# Shaping a nanobody around a proline in Streptomyces GrpE

The landmark of this site on Streptomyces GrpE is a proline. It sits in a loop between a methionine and a glycine, with a stretch of strand and a charged helix nearby. The binder is a nanobody, numbered sequentially along its chain, as is the target.

Target sequence: MQRDRLAIREIAVANVLSGLLPVLDAIDRAREHGEVTGGLKAVADVLENHLAGLGLETVGMPGEPFDPTRHEAVTHELSDTVQQPTCATVLRRGYRVGDQLLRPAQVSVAEPPDRETSQQPPSHPA

Starting nanobody: QVQLVESGGGLVQAGGSLRLSCAASERTSSIKIMGWFRQAPGKEREFVAAIVLSNGYTDYADSVKGRFTISRDNNKNTISLQMNSLKPEDTAVYYCAAQSLNYRLSGEGLYDHWGQGTQVTVSS

The two are predicted to dock like this:
Amino acid sequence: MQRDRLAIREIAVANVLSGLLPVLDAIDRAREHGEVTGGLKAVADVLENHLAGLGLETVGMPGEPFDPTRHEAVTHELSDTVQQPTCATVLRRGYRVGDQLLRPAQVSVAEPPDRETSQQPPSHPA
Amino acid sequence: QVQLVESGGGLVQAGGSLRLSCAASERTSSIKIMGWFRQAPGKEREFVAAIVLSNGYTDYADSVKGRFTISRDNNKNTISLQMNSLKPEDTAVYYCAAQSLNYRLSGEGLYDHWGQGTQVTVSS
């Protein structure tokens, strides 16, 4: 039954890591405010390095094509610099361990204009 | 240990162009985003432009859109900033910066590696 024990161990690791995601989110919020310095930075670095050693990987990056199996769109914006729906900002990091998605990234999505409200600006060629 | 080295700064007349370069001293596998910030005398440091190294996605401050272009060369671990149609208001020390995070391009607090800066002076 070695196959079953490996699967149970993988589920257990995933469950523990999922329980830690709020801690990582709190650290991320502190980083966004410039508050991860000194001793807090040392603790955060050690924690994140250890979790990475257990197989925890982030999901979501600015510039990735939007993929609903990995990303959750929280907001949308129009952009004429993208060719397809694209993650513009990662609002909350997603995580996976191995092939298992623990949670999707919450992102803002930049979308190309695909619809015109009879707007053609008369003086500016595209 | 990552070191960022800027080059290409100098004095230029308004309407002119400069090209800044920034090289990272080591392989950048942990670095996700590189960019440029600038600080004029007596002002706070402000975002200029950034690029995601893996996919080339870019963002620019509104004040430089259409005039500045950021680019990358992953083979040389470098980024460049082509600055066209320069104005006296662009006069500043320009800093190269890098982050290992990947939330957004313009968040100054997310950048944990900084160069020493290069002076750009635009004369009337």

All structures and changes in binding here come from computer prediction, with nothing measured at the bench.

The proline is target Pro62. At the start, the binder's CDR2 residues Val52, Asn55 and Tyr57 gather around it, along with CDR3 Leu105. The rest of the CDR3 contacts extend to target Val90 on the strand and Asp28, Arg31 and Glu32 on the helix. Each mutant is compared with the parent sequence, meaning the best design so far.

## Mutant 1

The p.Asn102Leu + p.Gly107Pro + p.Leu110Val variant is predicted to gain strength over the starting sequence. In CDR3, Leu102 gives up asparagine's hydrogen bond to the target's Gly60 backbone but stays against Met61, a natural hydrophobic partner. Pro107 meets target Glu32, where glycine had no steady contact, and Val110 adds Arg31 to its existing Glu32 contact. Binder Tyr103 also shifts a hydrogen bond from target Asp28 to Glu32.

Proline may stiffen the loop, but no swap can take sole credit. All three carry forward.

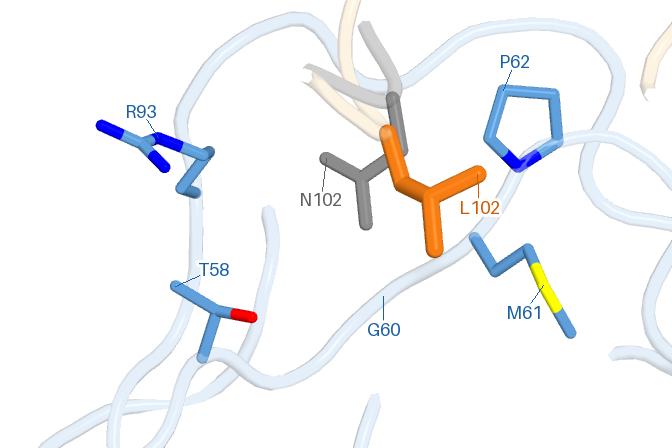
The p.Asn102Leu swap near target Gly60, Met61 and Pro62, with the old side chain gray, the new one orange and target residues blue. Throughout, dashed lines are the polar contacts of just the one model drawn; some don't hold up in repeat predictions, and the text doesn't count them.

## Mutant 2

The next change is p.Tyr57Phe + p.Leu101Ile + p.Tyr103Leu, and the computed outcome is a steep decline. The nanobody docks differently. Binder position 103 leaves target Asp28, Glu32, Val90 and Arg93 for a patch around Glu48, Ala52 and Leu56. Ile101 moves from target Arg31 to Ala52, while Phe57 retains only Pro62. Losing the ring and hydroxyl at 103 could unseat CDR3, though the swaps are not separated here.

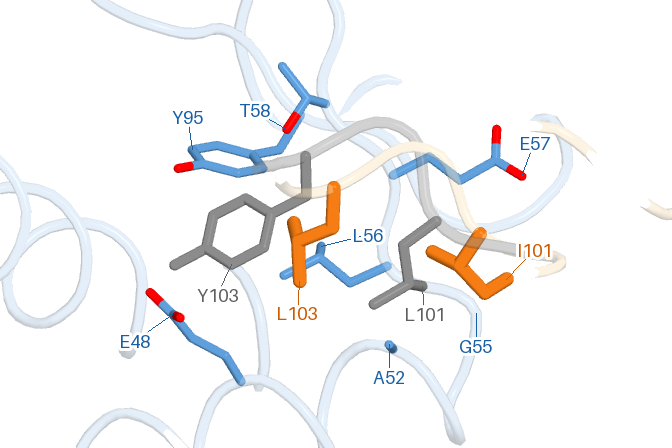
The p.Tyr103Leu + p.Leu101Ile swaps near target Glu48, Ala52 and Leu56, with the old binder overlaid on the new pose.

## Mutant 3

For predicted binding, p.Tyr103Phe + p.Pro107His + p.Gly109Arg is strongly detrimental. The pose changes again: Phe103 lands by target Ala52 and Leu56, His107 trades Glu32 for a hydrogen bond to Glu48, and Arg109 rests against Asn49. Phenylalanine cannot make tyrosine's hydrogen bond to target Glu32, but either of the other CDR3 swaps could also be responsible.

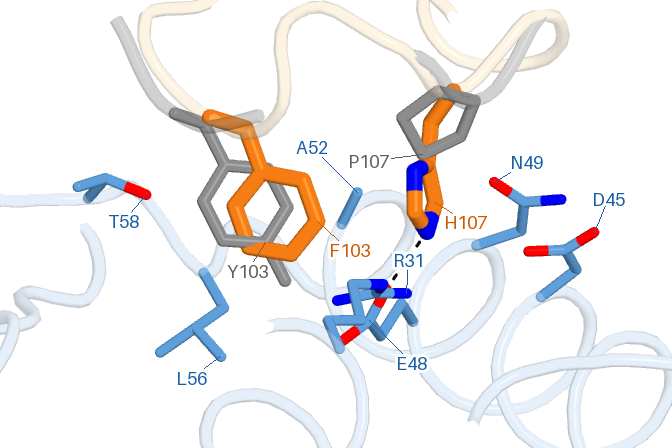
The p.Tyr103Phe + p.Pro107His swaps near target Glu48, Ala52 and Leu56, with the old binder overlaid on the new pose.

## Mutant 4

After p.Tyr57Val, the binder shows a large loss in predicted affinity. In the parent, this CDR2 ring spans target Pro62, Gly63, Thr86 and Ala88, bridging loop and strand. The mutant has no reliable docking arrangement. Valine is hydrophobic, but probably too short to cover that surface.

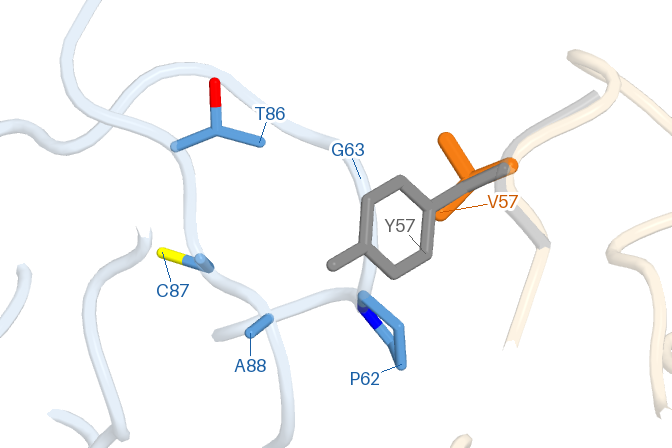
The p.Tyr57Val swap overlaid on the parent pose, near target Pro62, Thr86 and Ala88.

## Mutant 5

The modelled interaction of the p.Tyr57Glu variant is much weaker than the parent's, and its placement is uncertain. Glutamate reaches farther than valine, but replaces the flat face against target Pro62 and Gly63 with a charge that is costly to bury. Nearby target Glu64 may repel it as well.

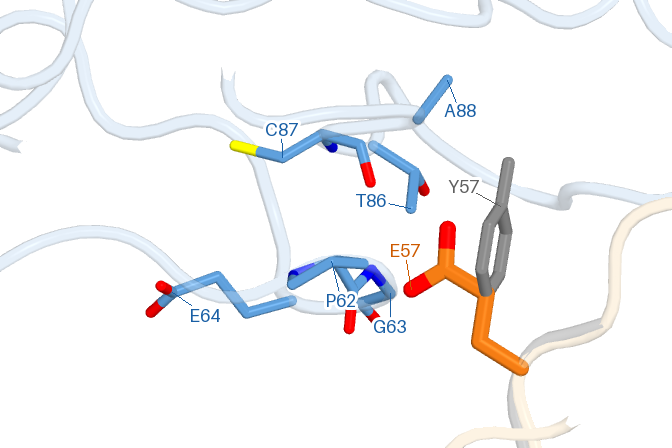
The p.Tyr57Glu swap overlaid on the parent pose, near target Pro62, Gly63 and Glu64.

## Mutant 6

With p.Val52His + p.Val110Ile, the predicted outcome is a sharp decline. In the parent, Val52 of CDR2 touches target Pro62, and Val110 of CDR3 lies against Arg31 and Glu32. Both replacements are larger, so crowding is plausible. Without a trustworthy pose, the contacts cannot tell us which matters.

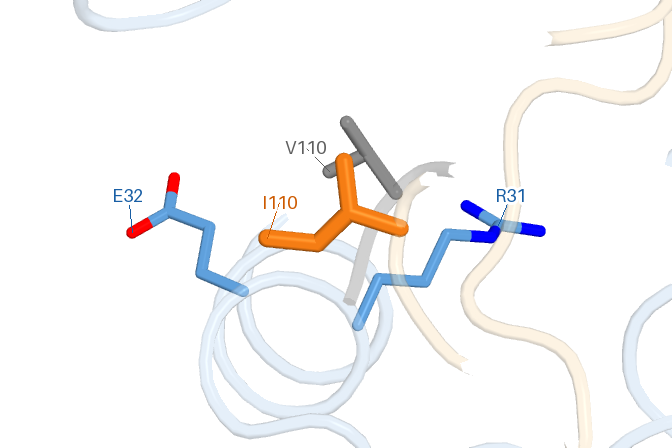
The p.Val110Ile swap overlaid on the parent pose, near target Arg31 and Glu32.

## Mutant 7

On its own, p.Gly109Arg is highly detrimental to computed binding, leaving no well-defined complex. This CDR3 glycine only grazes target Arg31 and Gly34, so lost contacts explain little. Arginine may crowd the helix, repel Arg31 or disturb a loop shape that needs glycine. This swap could therefore account for mutant 3 without any effect from Phe103.

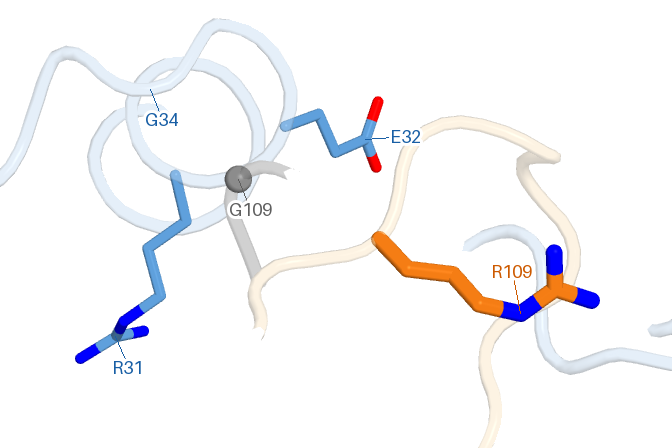
The p.Gly109Arg swap overlaid on the parent pose, near target Arg31, Glu32 and Gly34.

## Mutant 8

After p.Tyr57Asp + p.Tyr103Glu + p.Leu105Lys, expected affinity falls far below the parent's, with no dependable pose. Charges replace both tyrosine rings and the leucine against target Pro62. Glu103 would also face the target's acidic Asp28 and Glu32. Any of these could be enough.

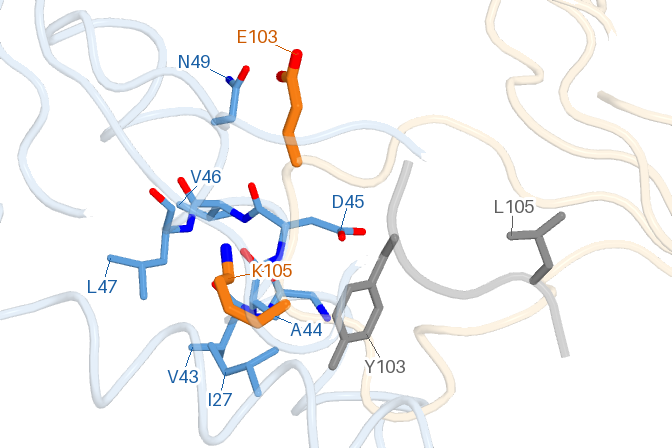
The p.Tyr103Glu + p.Leu105Lys swaps overlaid on the parent pose, with target Ile27, Val43 and Asp45 among the residues drawn.

## Mutant 9

The p.Tyr57Phe + p.Arg104Gly variant loses predicted strength against the parent. Phe57 keeps tyrosine's contacts with target Pro62, Gly63, Thr86 and Ala88. In CDR3, Gly104 loses the salt bridge to target Glu32 and only brushes Pro62 and Thr89. That missing charge pair is the likelier cause, although neither swap is tested alone.

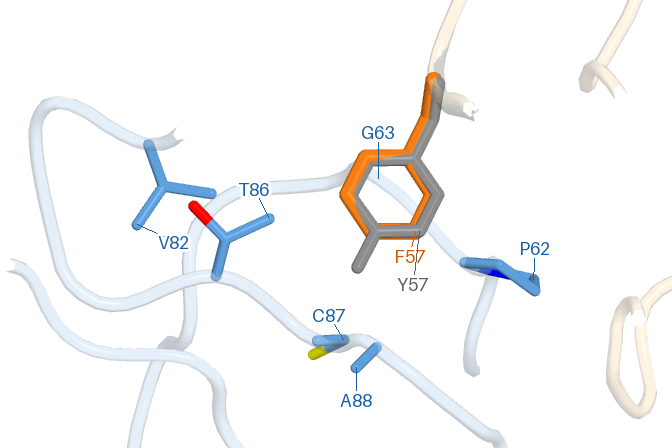
The p.Tyr57Phe swap near target Pro62, Gly63, Thr86 and Ala88.

## Mutant 10

For p.Tyr57Phe + p.Tyr103Lys, the computed outcome is a major decline, and the binder has no settled position. Since Phe57 holds its contacts in mutant 9, suspicion falls on Lys103. It might pair with target Asp28 or Glu32, but it lacks a ring to lay against Val90 and would bring positive charge near Arg93.

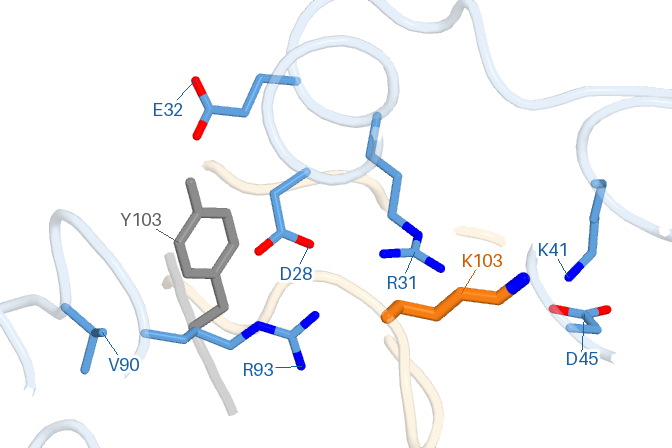
The p.Tyr103Lys swap overlaid on the parent pose, near target Asp28, Glu32, Val90 and Arg93.

## Mutant 11

For modelled binding, p.Leu105Lys is severely detrimental. The parent's CDR3 leucine makes a nonpolar contact with target Pro62, whereas the mutant cannot be placed with confidence. That modest-looking contact seems to matter, and a charged side chain probably fits poorly there.

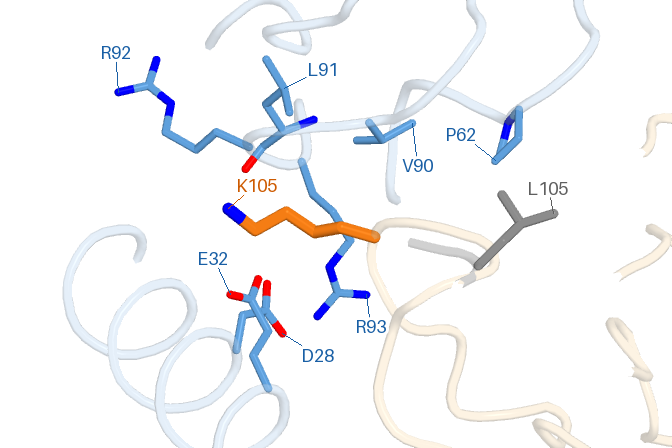
The p.Leu105Lys swap overlaid on the parent pose, near target Pro62, Leu91 and Arg92.

## Mutant 12

After p.Tyr57Trp + p.Tyr103Trp, the binder shows a gain in predicted affinity. Trp57 keeps tyrosine's contacts, reaches target Val82 and hydrogen-bonds to the Ala88 backbone. That suits its broader ring system and NH donor.

Trp103 still lies against target Asp28, Glu32, Val90 and Arg93 and keeps the backbone pairing with Val90. It loses the hydrogen bond to Glu32, while its backbone gains one to Thr89. This mutant alone cannot apportion the benefit, and both swaps enter the parent sequence.

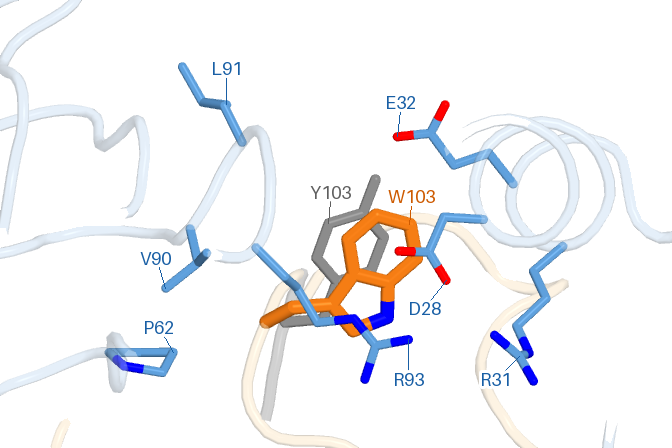
The p.Tyr103Trp swap near target Asp28, Glu32, Val90 and Arg93.

## Mutant 13

The p.Val52Ser + p.Trp57Ile + p.Trp103Lys variant has a far weaker predicted interaction than the new parent, and no credible pose. Ser52 offers less nonpolar surface to target Pro62, Ile57 cannot donate the hydrogen bond to Ala88, and Lys103 removes the ring beside Val90. Their separate costs are unknown.

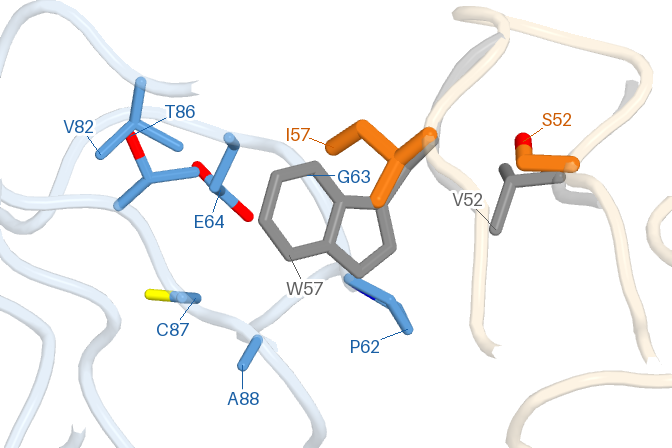
The p.Trp57Ile + p.Val52Ser swaps overlaid on the parent pose, near target Pro62, Val82 and Ala88.

## Mutant 14

Next comes p.Trp57Met + p.Trp103Asn, and the modelled outcome is a large decline with unresolved docking. Methionine is hydrophobic and asparagine can form hydrogen bonds, but neither offers tryptophan's broad face. The binder probably loses coverage around target Pro62, around Val90, or both.

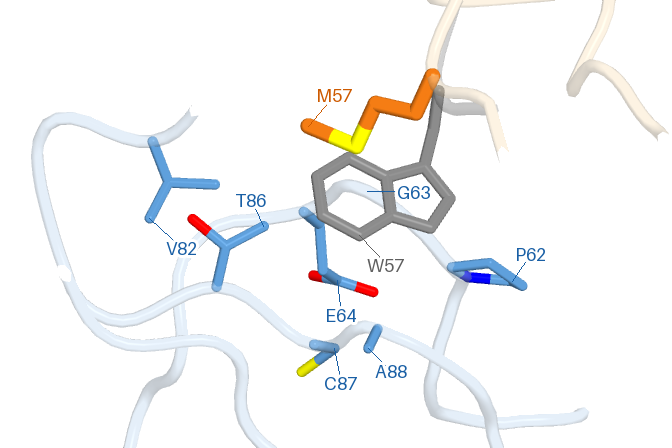
The p.Trp57Met swap overlaid on the parent pose, near target Pro62, Thr86 and Ala88.

## Mutant 15

For predicted binding, p.Leu102Val is roughly neutral. The smaller CDR3 side chain keeps target Met61 and lets go of Pro62, while binder Val52 picks up Met61. Either hydrophobic residue appears adequate, and the parent keeps Leu102.

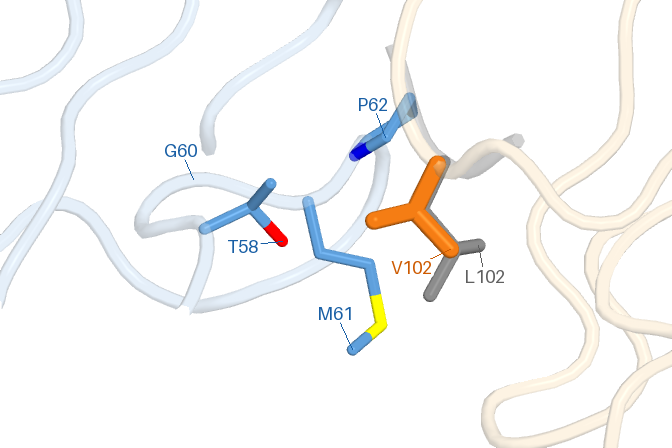
The p.Leu102Val swap near target Gly60, Met61 and Pro62.

## Mutant 16

After p.Trp103Tyr, the binder gains computed affinity over the parent. Tyrosine touches the same target residues, Asp28, Glu32, Val90 and Arg93. The backbone hydrogen bonds to Thr89 and Val90 drop out, but the bond to Glu32 returns and another forms with the Leu91 backbone. The hydroxyl probably suits this polar setting better.

The swap is kept. Only Trp57 now distinguishes this design from mutant 1, which points to it as the source of the gain in mutant 12.

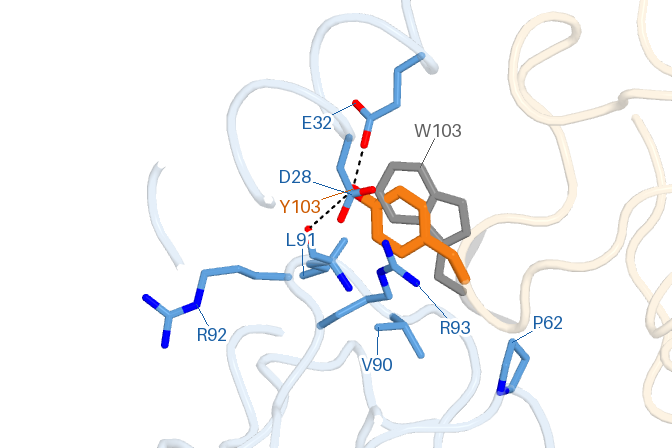
The p.Trp103Tyr swap near target Asp28, Glu32, Leu91 and Arg93.

## What this target wants

The best design overall is mutant 16, which carries p.Tyr57Trp + p.Asn102Leu + p.Gly107Pro + p.Leu110Val. Its interface is confidently modelled, and its predicted binding is far better than at the start.

Final nanobody: QVQLVESGGGLVQAGGSLRLSCAASERTSSIKIMGWFRQAPGKEREFVAAIVLSNGWTDYADSVKGRFTISRDNNKNTISLQMNSLKPEDTAVYYCAAQSLLYRLSPEGVYDHWGQGTQVTVSS

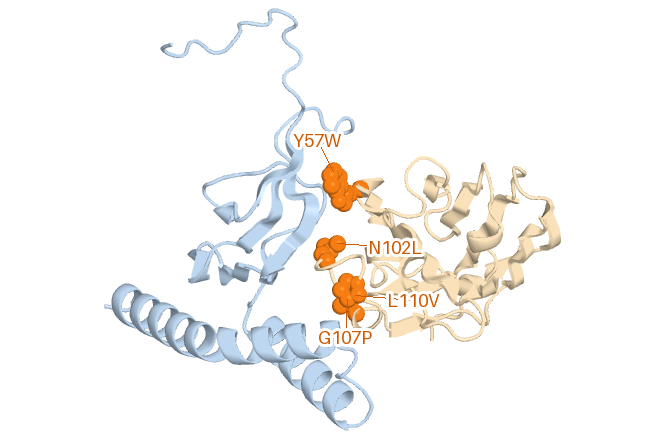
The final complex, with the target pale blue, the binder pale orange and the side chains that differ from the start as orange spheres.

The predictions favor two aromatic anchors on the binder. Position 57 does best with tryptophan, spanning the target's Pro62 loop and the Ala88 strand. Position 103 does best with tyrosine, lying between helix and strand and hydrogen-bonding to target Glu32.

Around these, they favor binder Leu105 against target Pro62, leucine or valine at 102 against Met61, and probably Arg104 paired with Glu32. Pro107 and Val110 sit against the helix, though their support comes only from a combined swap. The final model also has binder Asn55 hydrogen-bonded to the Pro62 backbone and binder Asp112 paired with target Lys41, neither tested by mutation.

The predictions argue against valine or glutamate at binder position 57, lysine at 105 and arginine in place of Gly109. Every mutant without tyrosine or tryptophan at 103 also fares badly, though always alongside other swaps. Keep the rings, keep the side chains lying on the proline uncharged, and leave the salt bridges to the target's charged helical residues.